# A nanobody against a Rickettsiales acyl carrier protein

A leucine set between two aspartates, near the start of a helix, marks this site on the acyl carrier protein from Rickettsiales. Everything said here about structures and binding came from computational prediction, not measurement.

Target sequence: MSENIEQKIIAPSVDTLKNDDVKALDRAKIEQKIIQIVAETLRIDETKISLGSKFGDDLAADSLDLVELMMAIEEAFKCDIPDTETKKISTVADAVDYVTKHLNS

Starting nanobody: QVQLVESGGGLVQAGGSLRLSCVVSGSTLNNVRVGWYRQAPGKQRELVAAILTGGTPYYVDSVKGRFTISKDNAKKTVYLQMNSLKPEDTADYFCNLLDYDRGREPVWGQGTQVTVSS

Numbering is sequential along each chain, with no antibody scheme. In the starting model, the target's leucine, L64, lay against binder residues R33, L47 and A50, and R33 formed salt bridges with the flanking D62 and D65. The binder's CDR2 covered target V67, E68 and M71, while Y100 in CDR3 rested on target R43.

Each variant was made from, and compared with, the best design so far, called the parent sequence. All swaps were in the binder.

## CDR2 and the target's helix

The first swap was Y to L at position 58, where the tyrosine had rested against target V67. This pushed predicted binding sharply downward. No reliable complex emerged, so leucine's contacts were unknown, but being hydrophobic was evidently not enough here.

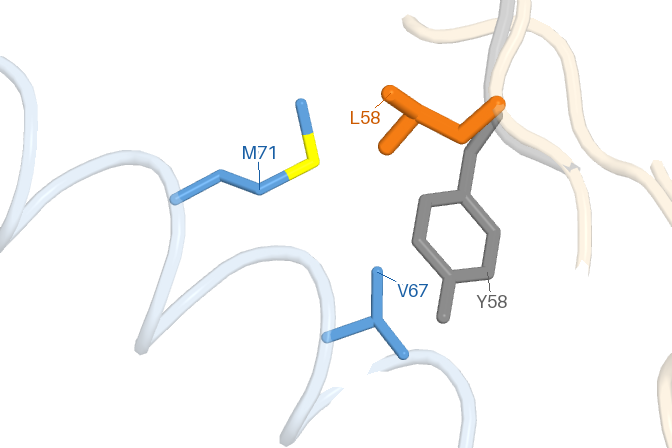
Y to L at position 58, overlaid on the parent's pose near V67 and M71, with the old side chain gray, the new one orange and target residues blue. These views use one predicted model apiece and draw its polar contacts as dashes; the description keeps to bonds found in a majority of the models.

The next variant combined N to D at position 31, a CDR1 residue that grazed target R43, with Y to S at position 58, over V67. It was expected to fall far short of the parent sequence. The model could not place it with confidence. Serine may have left V67 uncovered, or the added negative charge may have suited this acidic site poorly.

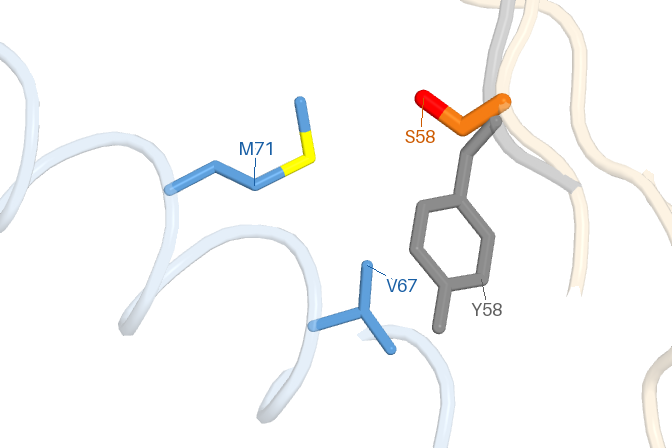
Y to S at position 58, overlaid on the parent's pose beside target V67 and M71.

T to K at position 53 replaced a threonine that hydrogen-bonded to target E68 through both backbone and side chain. The swap seemed to leave predicted complex formation about unaffected. Lysine kept only the backbone bond and formed no salt bridge, suggesting that the threonine hydroxyl was dispensable.

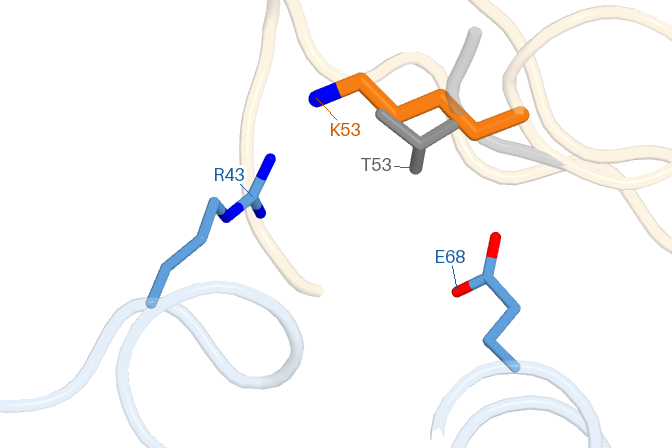
T to K at position 53, with target R43 and E68.

Y to N at position 58 put a small amide in place of the ring that touched V67. The variant's predicted affinity decreased greatly, and its binding mode was unresolved. A polar amide was plausibly a poor partner for the target's valine.

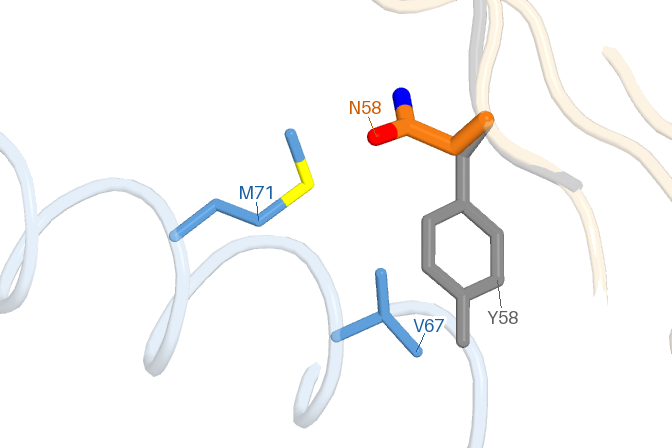
Y to N at position 58, overlaid on the parent's pose near target V67 and M71.

T to S at position 53, the partner of E68, came with R to D at position 104, a CDR3 residue that only brushed target L42 and R43. The variant was predicted to bind about as well as the parent sequence. Serine preserved the hydrogen bonds to E68, and the aspartate just grazed R43. The charge reversal was probably tolerated because position 104 was hardly engaged in this pose.

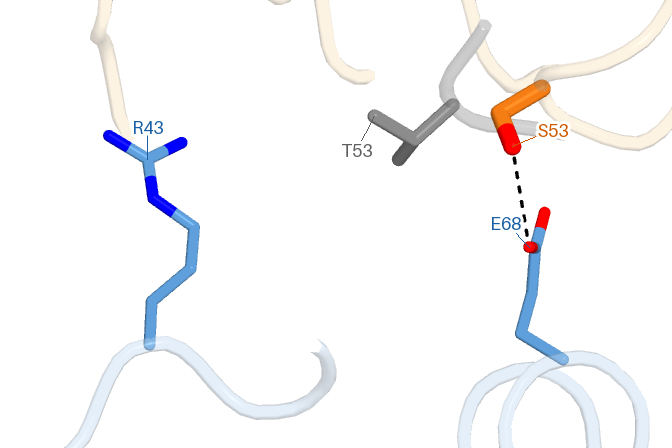
T to S at position 53, with target R43 and E68.

L to K at position 52 changed a leucine nestled against target V67, E68 and M71. With this swap, binding was expected to decrease relative to the parent sequence. No dependable pose was found. Despite the nearby E68, a charged group probably fitted badly among the valine and methionine side chains.

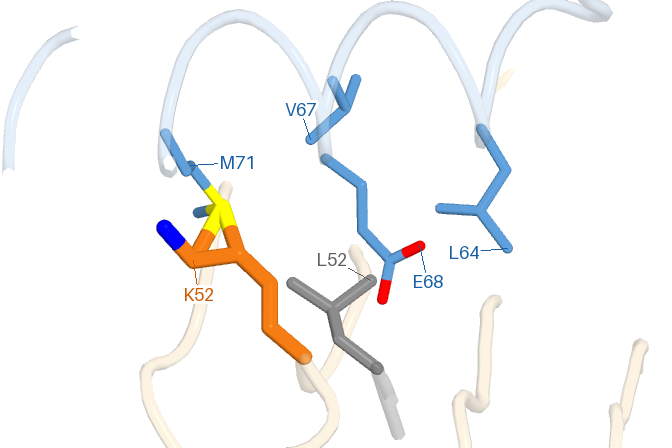
L to K at position 52, with target L64, V67, E68 and M71.

N to D at position 31, at the edge of R43, was then paired with Y to T at position 58, the V67 contact. Together they drove modelled binding far downward, leaving no trustworthy complex. Threonine's hydroxyl may have been unwelcome at a nonpolar contact, but the aspartate was never tested alone and could also have been responsible.

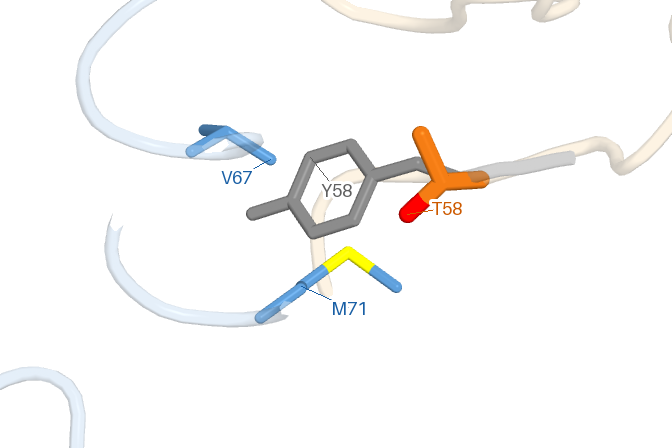
Y to T at position 58, overlaid on the parent's pose beside target V67 and M71.

## The acidic flank, the loops and the L64 patch

One variant joined T to R at position 53, which was hydrogen-bonded to E68, with L to T at position 98, a CDR3 residue without steady target contact. It was expected to surpass the parent sequence, and both swaps were carried forward. R53 kept the backbone bond to E68 and added a salt bridge to it. It also leaned on target T41 and hydrogen-bonded to its backbone. T98 remained out of contact.

Elsewhere, binder L52 let go of V67 while CDR3 engaged: Y100 hydrogen-bonded to target D65, D101 paired with R43, and R104 bonded to the backbone of L59. Arginine's broad guanidinium group may have spanned a gap that lysine could not, though T98 might equally have reshaped CDR3. Neither swap was isolated.

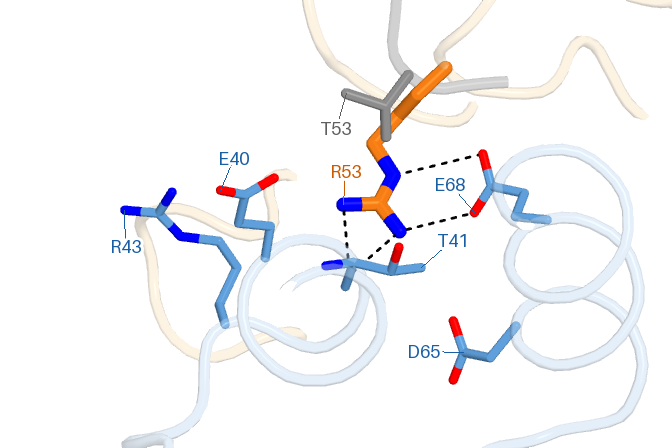
T to R at position 53, with target E40, T41, R43, D65 and E68.

Y to M at position 58 replaced a tyrosine that now lay on both L64 and V67. Relative to the new parent sequence, it seemed to strongly disfavor complex formation in the prediction. No convincing pose formed. Methionine was nonpolar like these partners, so its shape or flexibility was the likelier problem.

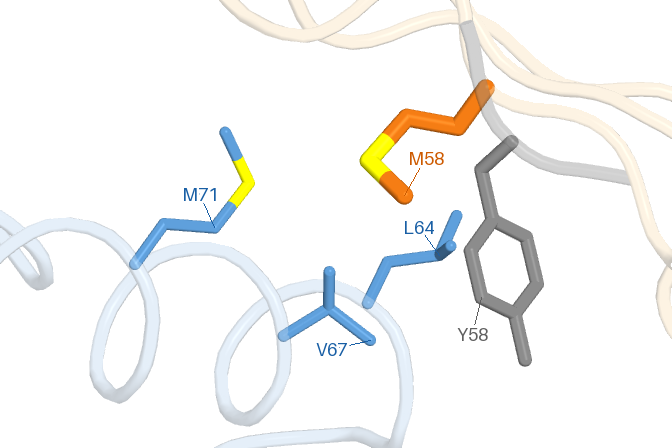
Y to M at position 58, with target L64, V67 and M71.

L to Q at position 52, then touching E68 and M71, was combined with R to H at position 104. In this parent, R104 hydrogen-bonded to the backbone of target L42, L59 and A60, lay against L42 and A60, and formed a salt bridge with D65. The variant's computed affinity decreased steeply, and it could not be docked reliably. Histidine, shorter and mostly neutral, was unlikely to reproduce that network, but making position 52 polar may have contributed.

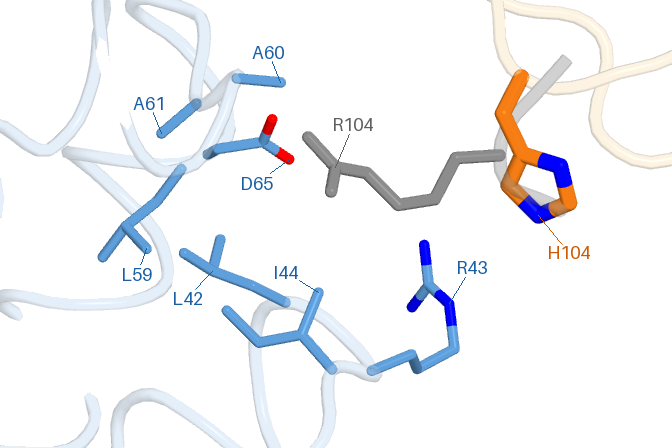
R to H at position 104, with target L42, R43, I44, L59, A60, A61 and D65.

Y to V at position 58 again replaced the ring on L64 and V67. The variant was predicted to bind better and became the parent sequence. Valine only skimmed L64, so its contacts did not explain the gain. A compact, branched, nonpolar residue may have let the surfaces settle differently. Only methionine had been tried on the same parent, so the other results at this position might have depended on their background.

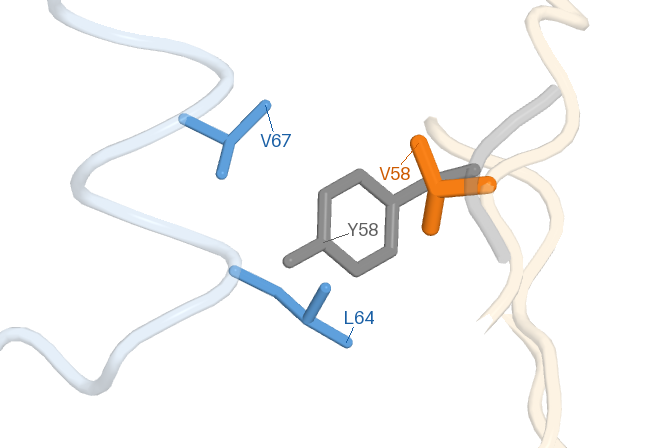
Y to V at position 58, with target L64 and V67.

R to K at position 33, which bridged D62 and D65 while lying on L64, accompanied R to I at position 104, which held the target's loop backbone and D65. With both swaps, binding was expected to drop far below that of the parent sequence. The model found no credible arrangement. Isoleucine had no side-chain hydrogen bond donors, and lysine kept the charge but perhaps not the geometry to reach both aspartates. Either could have caused the loss.

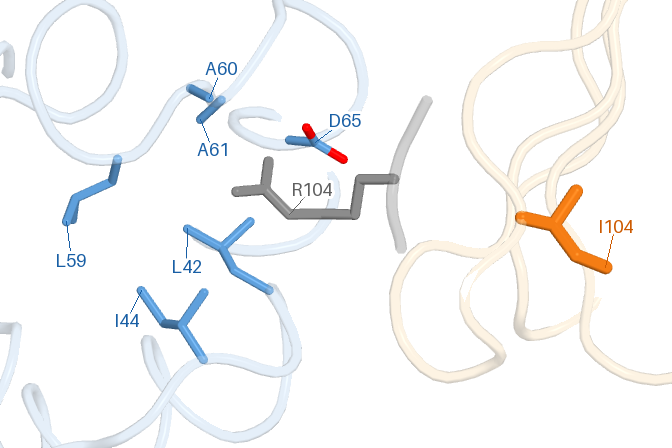
R to I at position 104, overlaid on the parent's pose with target L42, I44, L59, A60, A61 and D65.

## The CDR2 turn and the base of CDR3

L to F at position 52 enlarged a leucine that by now rested on target L64. This sent predicted binding steeply downward, with no well-defined complex. Taken with the lysine and glutamine variants, it suggested that the position needed leucine's size as well as its nonpolar character.

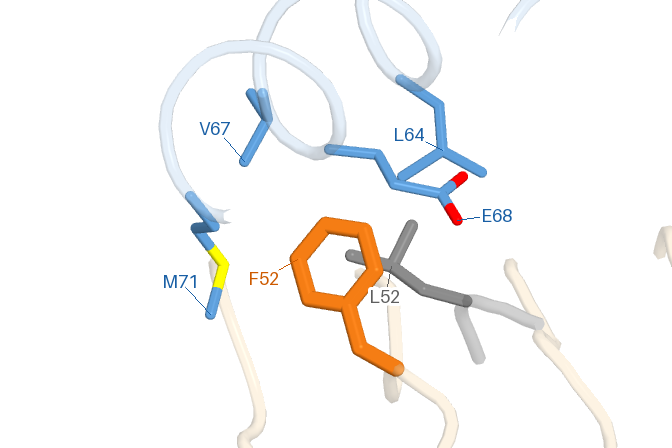
L to F at position 52, with target L64, V67, E68 and M71.

R to P at position 53 came with E to S at position 105, which had no steady target contact. The arginine had bonded to T41's backbone and lain against E68 in a salt bridge, though close to the like-charged R43. The variant was expected to fall well short of the parent sequence, by a large margin. Its pose was uncertain. Proline could not make those polar contacts and may have distorted CDR2, although an effect of S105 was not excluded.

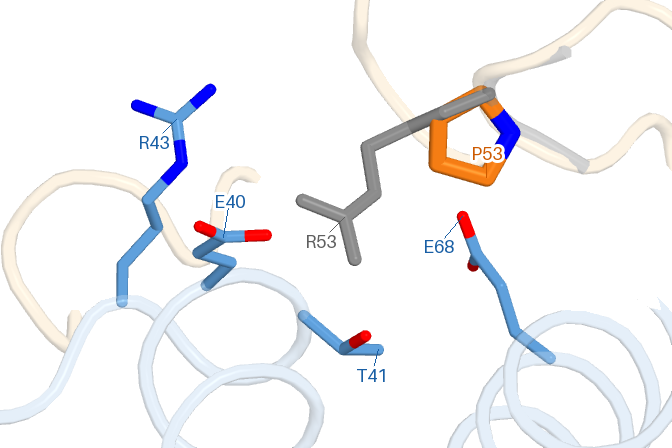
R to P at position 53, overlaid on the parent's pose with target E40, T41, R43 and E68.

G to P at position 54 altered a CDR2 glycine with no lasting hold on the target. The swap seemed to weigh heavily against predicted complex formation, and no reliable pose remained. Lost contacts could not account for this. Proline's restricted backbone may have disrupted the turn that presented L52 and R53.

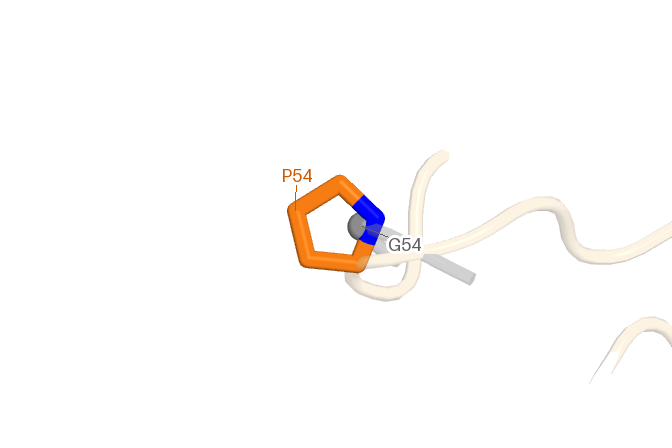
G to P at position 54, overlaid on the parent's pose, with no target residue near enough to draw.

P to E at position 106 changed a CDR3 proline that also lacked steady contact. The variant's predicted affinity increased, and the swap was kept. The glutamate sat near target D62, a like-charge pairing that did not explain the improvement. Removing proline may have freed CDR3 to seat more comfortably.

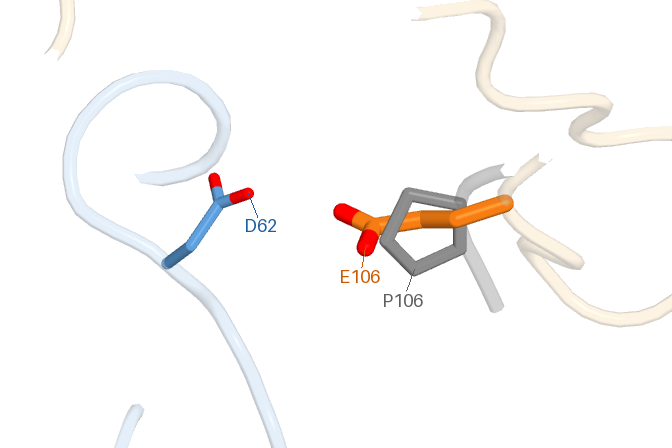
P to E at position 106, with target D62.

## What the site asks of a binder

That last variant was the best overall, carrying R53, V58, T98 and E106. It was predicted to bind far better than the starting nanobody, with moderate confidence in the modelled interface.

Final nanobody: QVQLVESGGGLVQAGGSLRLSCVVSGSTLNNVRVGWYRQAPGKQRELVAAILRGGTPVYVDSVKGRFTISKDNAKKTVYLQMNSLKPEDTADYFCNLTDYDRGREEVWGQGTQVTVSS

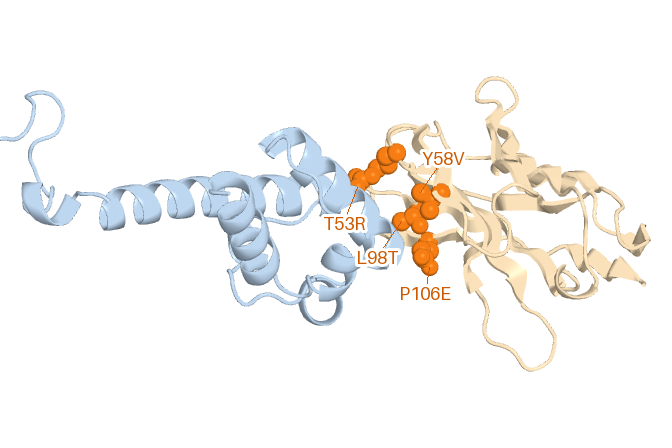
The final complex, with the target pale blue, the binder pale orange and the side chains changed from the start as orange spheres.

The predictions favored a snug nonpolar seat for target L64, built from binder L47, A50 and L52, with T56 against M71. Around it they favored arginines that served the target's acids: R33 for D62 and D65, R53 for E68 and the T41 backbone, and R104 for D65 and the backbone of L42, L59 and A60. Target R43 took an aromatic ring and an acid, Y100 and D101, with Y100 also bonding to D65. Valine was the preferred residue at binder position 58 and glutamate beat proline at 106, although contacts explained neither preference.

The predictions argued against charged, polar or bulkier residues at binder position 52, polar or longer aliphatic ones at 58, and proline at 53 or 54. They also discouraged replacing R33, or R104 once it was engaged. The evidence on these arginines, on proline at 53 and on glutamine at 52 came only from paired swaps.